# Design review of a nanobody against a response regulator receiver domain protein

The target is a bacterial response regulator receiver domain-containing protein.

Target sequence: MANKLPLIAVVDDEEAICRALKRLIVASHLDVATFPSGQAFLDSLQATRPDCLVLDLHMPGLSGLDVLRALTDAGQRIPAIIITGRDEPASRALCLAAGALAYLPKPLDQAKLLRTIGEAVSDVSGHVE

Starting nanobody, numbered sequentially along the chain: EVQLLESGGGEVQPGGSLRLSCAASGFTLKYYFMSWYRQAPGKQREWVSIISDRGKTVYAESVKGRFTISRDNAKNTLYLQMSSLRAEDTAVYYCARIDLLTGPDSDDGVRYYWGQGTLVTVKP

Predicted complex (target, then binder):
Amino acid sequence: MANKLPLIAVVDDEEAICRALKRLIVASHLDVATFPSGQAFLDSLQATRPDCLVLDLHMPGLSGLDVLRALTDAGQRIPAIIITGRDEPASRALCLAAGALAYLPKPLDQAKLLRTIGEAVSDVSGHVE
Amino acid sequence: EVQLLESGGGEVQPGGSLRLSCAASGFTLKYYFMSWYRQAPGKQREWVSIISDRGKTVYAESVKGRFTISRDNAKNTLYLQMSSLRAEDTAVYYCARIDLLTGPDSDDGVRYYWGQGTLVTVKP
């Protein structure tokens, strides 16, 4: 039986960002699910668990930081890559202290994002050199 | 009312040590991300260190290995233990609580609650 592709969750309240990241991730031979809010993503965990999370920091309702806290409180060990259009040293420090794997400012460097996703899923899946 | 009161600043010789304290009132310190910043004369305020509500610590590269952030939840107090002090560490040091703000417009960012600061002077 062939192994499933790693599933990447993308959480961003901007629809255009979700569409762009979905195209990029699919083109890189990864599965992707997009979510327009932190709550929609957290609700989805009852049915599906991603191998890596790409998570916008500033969203209405639950922020990316709130989502990281919720995952930690639930004991979920999903590698999370924070993305943000408002890059500040305090924001990076907050996210890393909350347990994020990485913090990437927008506009995203596509190569760096894909490399970071690959590192996140390789630590779990054990493939690709 | 959120209030932060720093203490422990003073003059010190190069290579010396100081411990800064930040007494918090109006909130329970352990439930928040708490940080230290510093501002040298004529410079922008810069981040020094942060401790998360789970106790994870992160440091600016310039202070890593020399400074330690910690807290005493029973005293509702944040600390910065400074060692191997250098002339470039001379600054007013500020305790801060940092909250992430989110919204639908360009006002996204962080909200800071600042103390009044305490002066650390490393003699030439």

All structures, gains, losses and ties described here are computed estimates, not measurements.

1. The first candidate changes binder isoleucine 50 to leucine in CDR2 and tyrosine 112 to arginine in CDR3. In the parent, Ile50 rests on target Ala93 and Leu94, and Tyr112 on target Ala90. Predicted binding is weaker, and the starting design stays. No reliable pose emerges, so contacts cannot explain the loss.

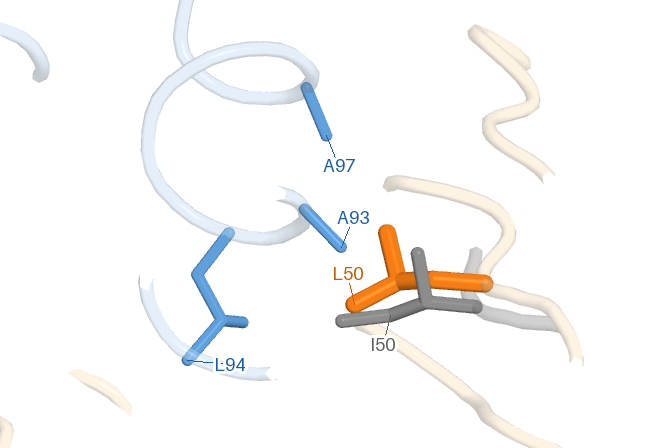
Isoleucine 50 to leucine beside target Ala93, Leu94 and Ala97, with the old side chain gray, the new one orange and target residues blue. In every panel, a dashed line is a polar contact in that particular model; the discussion ignores those that don't recur across predictions.

2. Three CDR3 changes come together: leucine 100 to isoleucine, glycine 109 to isoleucine and tyrosine 112 to leucine. Leu100 contacts target Leu65, Gly109 grazes target His58 and Glu88, and Tyr112 covers target Ala90. The candidate outperforms in silico and becomes the parent. In a shifted pose, Ile100 reaches target Leu65 and Arg69, Ile109 meets target Leu57 and His58, and Leu112 has no lasting contact. Binder Ile98 and Val110 leave target Ala90, while binder Thr102, Gly103 and Asp107 gain hydrogen bonds to target Asp66, Gly61 and Arg86, respectively. The added packing and bonds probably seat the loop better, though no single change can take the credit.

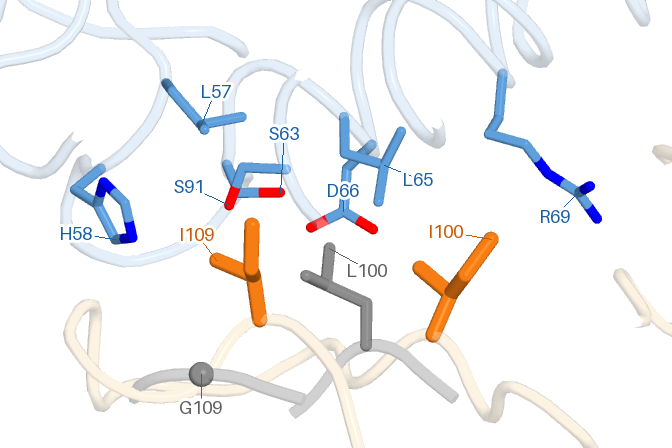
Leucine 100 to isoleucine and glycine 109 to isoleucine near target Leu57, His58, Leu65 and Arg69, with the old binder laid onto the new pose.

3. Binder proline 104, which only brushes target Pro60 and Gly61, changes to aspartate. The calculation favors this candidate, and it is carried forward. Asp104 lies against target Pro60 and hydrogen-bonds to the backbone of Gly61. A polar group that proline lacks, or a freer backbone, may suit this target loop.

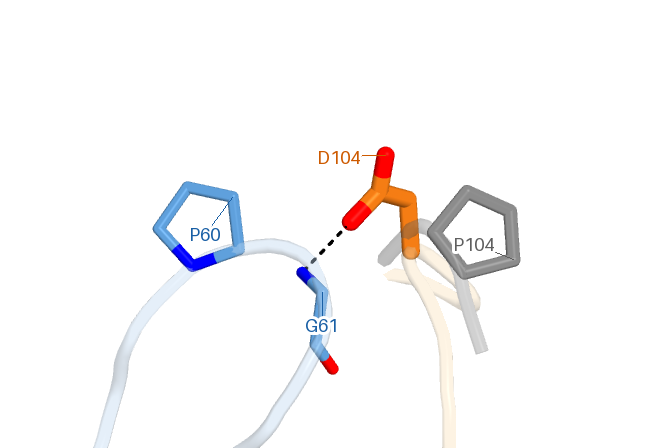
Proline 104 to aspartate beside target Pro60 and Gly61.

4. This candidate changes binder threonine 102 to histidine and glycine 103 to glutamine. Thr102 touches and hydrogen-bonds to target Asp66, and Gly103 bonds backbone to backbone with target Gly61. The pair comes out behind in the prediction and is dropped. Both bonds disappear, leaving His102 grazing target Asp66 and Gln103 grazing target Gly61 and Ser63. Binder Asp108 also approaches the like charge of target Glu88. The larger side chains probably fit this turn poorly.

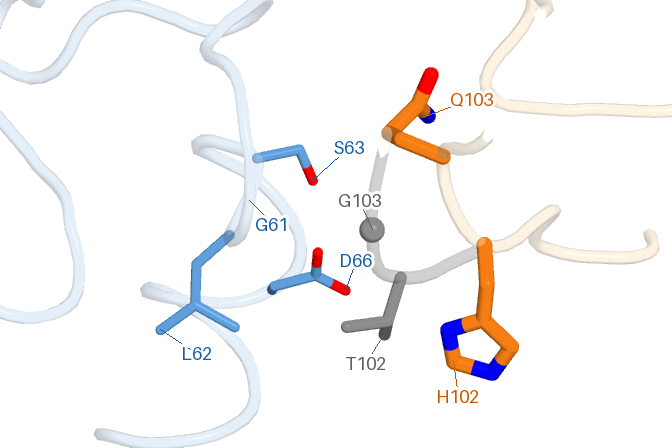
Threonine 102 to histidine and glycine 103 to glutamine near target Gly61, Ser63 and Asp66.

5. The binder changes are valine 58 to isoleucine, isoleucine 100 to leucine and threonine 102 to isoleucine. Val58 sits on target Ala93, Leu96 and Ala97, Ile100 on target Leu65 and Arg69, and Thr102 bonds to target Asp66. Predicted binding is much weaker, so the parent stands. Ile58 keeps the same partners, but Leu100 loses target Leu65, and Ile102 touches target Asp66 with no hydroxyl to offer it. The bond from binder Gly103 to target Gly61 also goes, suggesting that the damage lies mainly in CDR3.

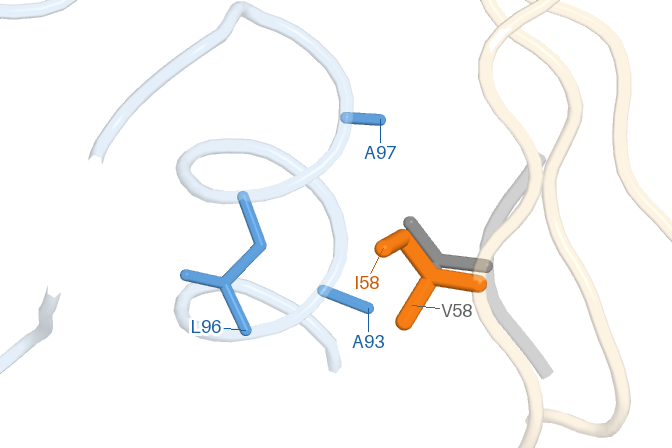
Valine 58 to isoleucine against target Ala93, Leu96 and Ala97.

6. Binder threonine 102, the hydrogen-bond partner of target Asp66, changes to serine. The candidate is inferior by the score and is set aside. Ser102 hardly reaches target Asp66, and binder Trp47 loses contact with target Ala90. Since serine retains a hydroxyl, threonine's methyl group may help position that hydroxyl in this parent.

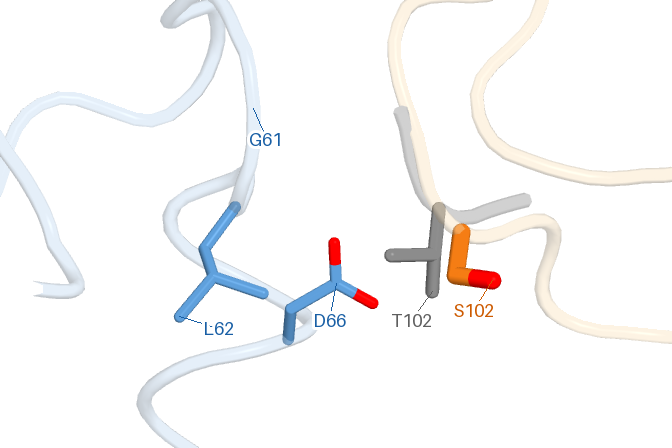
Threonine 102 to serine near target Gly61, Leu62 and Asp66.

7. In CDR3, isoleucine 100 changes to leucine, aspartate 108 to leucine and isoleucine 109 to asparagine. Ile100 contacts target Leu65 and Arg69, Asp108 skims target Arg86, and Ile109 lies on target Leu57 and His58. The calculation strongly disfavors the set, and none is kept. Leu100 adds target Leu94 and Leu108 finds target Leu57 and Leu65, but Asn109 holds no stable contact and binder Thr102 loses its bond to target Asp66. New hydrophobic contacts apparently fail to compensate for those losses.

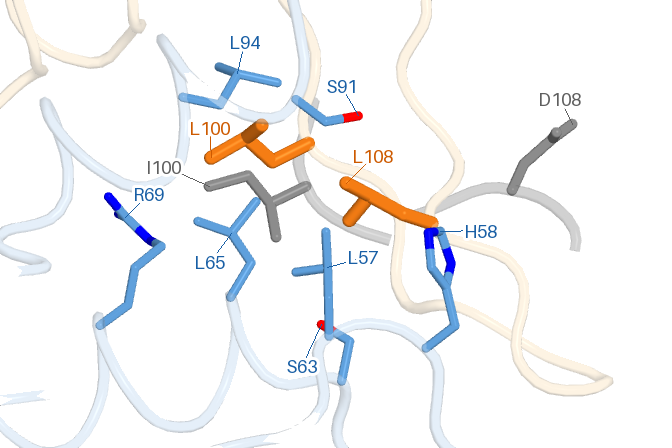
Isoleucine 100 to leucine and aspartate 108 to leucine among target Leu57, Leu65, Arg69 and Leu94.

8. This candidate changes binder lysine 30 to arginine and valine 110 to tyrosine. Lys30, in CDR1, has no consistent target partner, and Val110 just reaches target Leu65 and Leu94. It comes out ahead in the prediction and becomes the parent. Arg30 likewise finds no partner, while Tyr110 settles against target Leu94. The larger ring covering a hydrophobic side chain is the likelier cause, although the two changes are not separated.

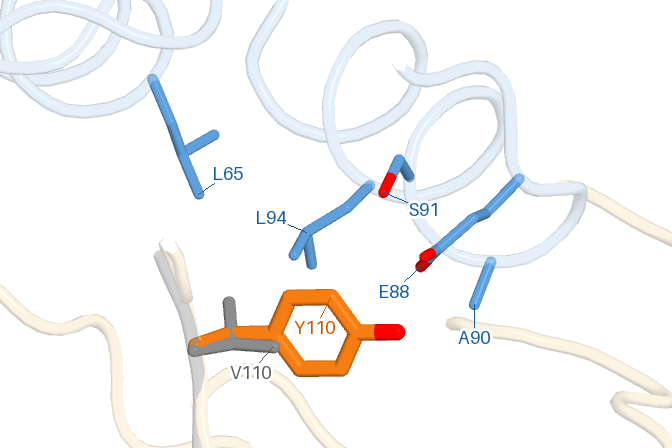
Valine 110 to tyrosine near target Leu65, Ala90 and Leu94.

9. Binder isoleucine 100 changes to leucine and tyrosine 110 to phenylalanine. The first rests on target Leu65 and Arg69, the second on target Leu94. The candidate underperforms in silico, leaving the parent in place. Leu100 trades target Leu65 for Leu94, Phe110 touches target Ala90 and Leu94, and binder Gly103 loses its backbone bond to target Gly61. Altered branching at 100 may displace the loop, but the missing tyrosine hydroxyl could also matter.

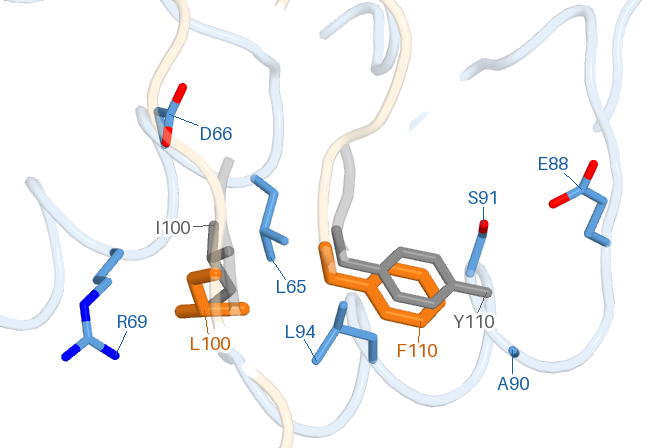
Isoleucine 100 to leucine and tyrosine 110 to phenylalanine near target Leu65, Arg69, Ala90 and Leu94.

10. The binder changes are serine 52 to tryptophan, leucine 101 to tyrosine and aspartate 107 to histidine. Ser52 contacts target Ala97, Leu101 grazes target Asp66, and Asp107 makes backbone hydrogen bonds with target His58 and Arg86. By the score this candidate is far inferior, and it is discarded. Tyr101 and His107 preserve the earlier contacts, while Trp52 spreads over target Thr72, Ala97 and Ala98. Binder Phe33, Arg54 and Val58 lose target Ala98, Thr72 and Ala93, respectively, so the bulky indole probably crowds its neighbors.

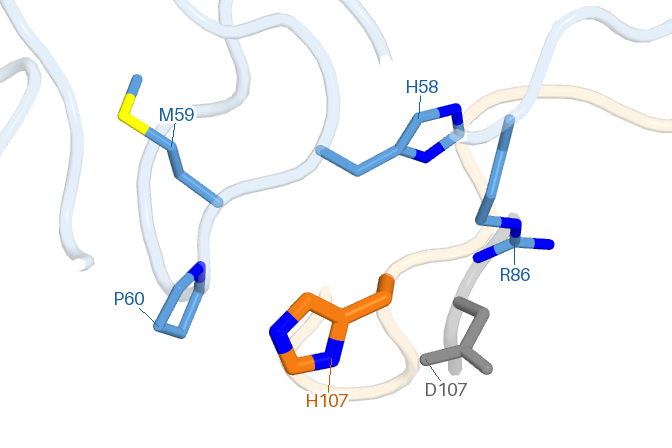
Aspartate 107 to histidine near target His58, Pro60 and Arg86.

11. Binder phenylalanine 33 changes to asparagine and tyrosine 110 to phenylalanine. Phe33, in CDR1, covers target Leu94, Ala97 and Ala98, and Tyr110 shares Leu94. Predicted binding is far weaker, and the parent is retained. Phe110 contacts target Glu88, Ala90, Ser91 and Leu94, but Asn33 keeps only Leu94. Several CDR2 contacts lapse, and binder Arg54 nears the like charge of target Arg69. A small polar residue probably cannot replace the ring on this nonpolar helix face.

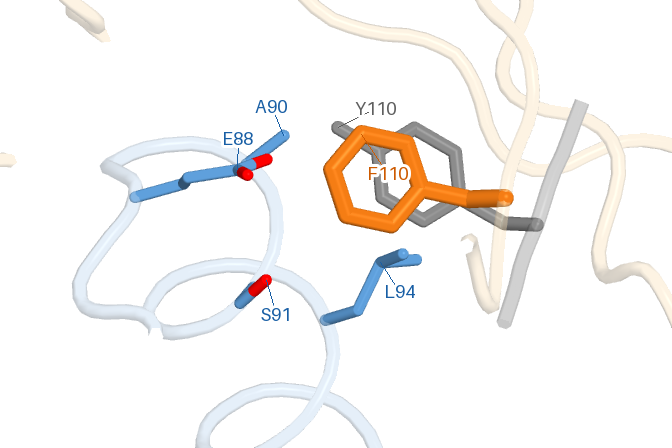
Tyrosine 110 to phenylalanine beside target Glu88, Ala90, Ser91 and Leu94.

12. At the same binder positions, phenylalanine 33 changes to arginine and tyrosine 110 to serine. Both parent rings touch target Leu94, and Phe33 also reaches target Ala97 and Ala98. The candidate falls far behind in the prediction and is not kept. There is no dependable pose to interpret, though removing both rings plausibly costs hydrophobic packing.

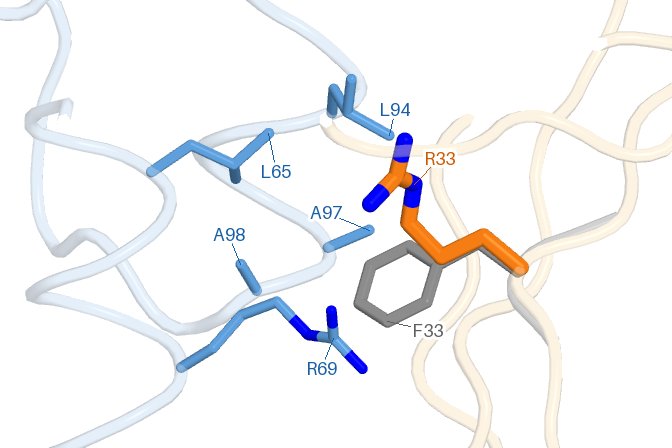
Phenylalanine 33 to arginine near target Leu94, Ala97 and Ala98, with the variant laid onto the parent's pose.

13. Binder threonine 102 changes to serine, now in the parent carrying Arg30 and Tyr110, where Thr102 still bonds to target Asp66. Predicted binding is about the same, and threonine stays. Ser102 hydrogen-bonds to the backbone of target Gly61 instead. This substitute bond, absent in candidate 6, may explain why serine is tolerated here.

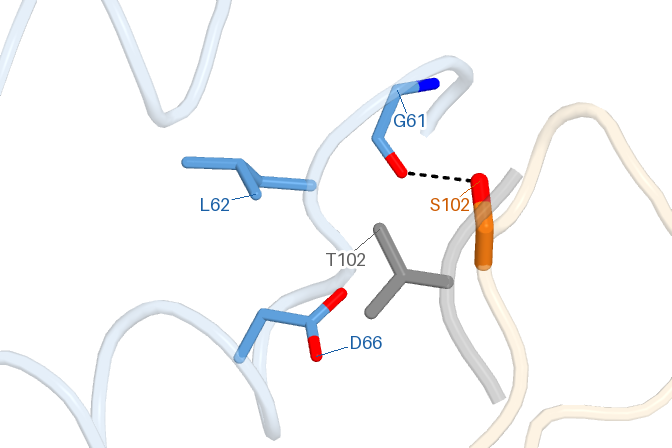
Threonine 102 to serine beside target Gly61, Leu62 and Asp66.

14. This candidate changes binder isoleucine 50 to leucine and aspartate 104 to asparagine. Ile50 sits on target Ala93 and Leu94, while Asp104 only skims target Gly61 in this parent. The pair is disfavored by the calculation and dropped. Both new residues keep the same contacts, leaving the loss unexplained; shape at 50 or charge at 104 could contribute.

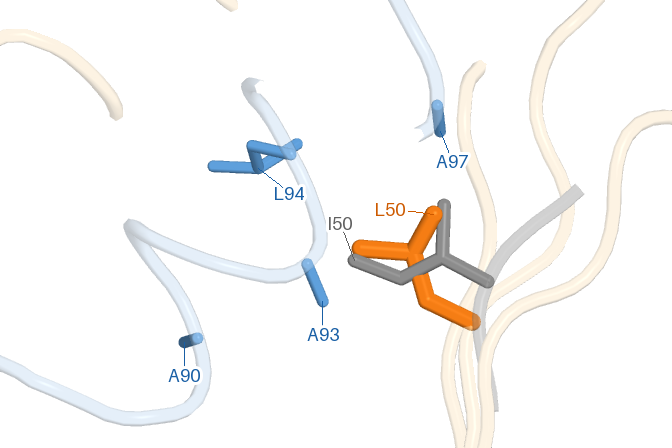
Isoleucine 50 to leucine near target Ala90, Ala93, Leu94 and Ala97.

15. Binder phenylalanine 33, spanning target Leu94, Ala97 and Ala98, changes to valine. The candidate underperforms in silico, and the parent stays. Val33 reaches only target Leu94. As in candidate 11, binder Ser52, Arg54 and Val58 lose contacts, and Arg54 approaches target Arg69. Hydrophobicity alone seems insufficient: the ring's breadth probably both covers the helix and keeps CDR2 seated.

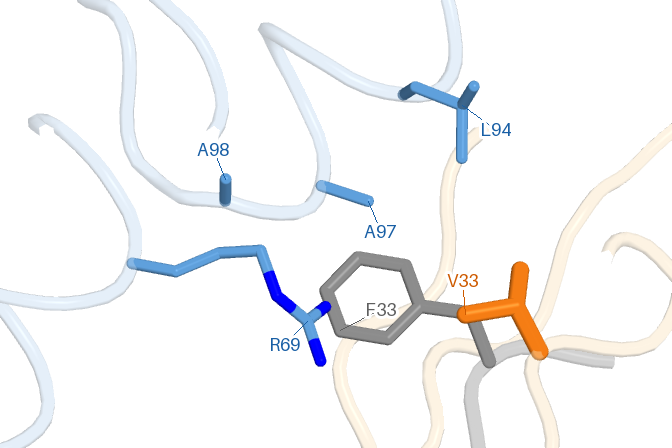
Phenylalanine 33 to valine near target Arg69, Leu94, Ala97 and Ala98.

The best design is candidate 8, which differs from the start by Arg30, Ile100, Asp104, Ile109, Tyr110 and Leu112. Its predicted binding is much stronger than the starting design's, with moderate confidence in the modelled interface.

Final sequence: EVQLLESGGGEVQPGGSLRLSCAASGFTLRYYFMSWYRQAPGKQREWVSIISDRGKTVYAESVKGRFTISRDNAKNTLYLQMSSLRAEDTAVYYCARIDILTGDDSDDIYRLYWGQGTLVTVKP

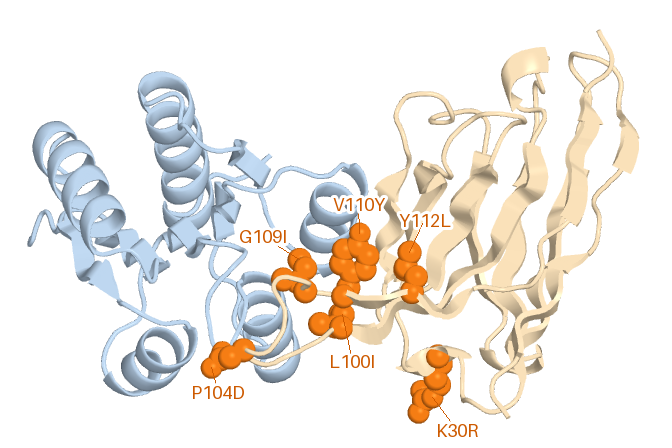
The final complex, with the target pale blue, the binder pale orange and side chains that differ from the start as orange spheres.

The predictions favor nonpolar cover for the target helix from Ala93 to Ala98: a broad ring at binder position 33, supported by Ile50, Val58, Ile98 and probably Tyr110, with a small residue at 52. Around this patch, binder Asp53, Arg54 and Asp108 form modelled salt bridges with target Arg69, Asp73 and Arg86, respectively.

In CDR3, they favor isoleucine at 100 against target Leu65 and Arg69, and at 109 against target Leu57 and His58, though neither is tested alone. The turn facing target Gly61 and Asp66 does best with a small hydroxyl side chain at 102, most reliably threonine, then glycine at 103 and aspartate at 104. The clearest thing to avoid is losing the ring at 33. On evidence from combined changes only, the predictions also discourage bulk at 52, 102 or 103, leucine at 50 or 100, and a polar residue at 109.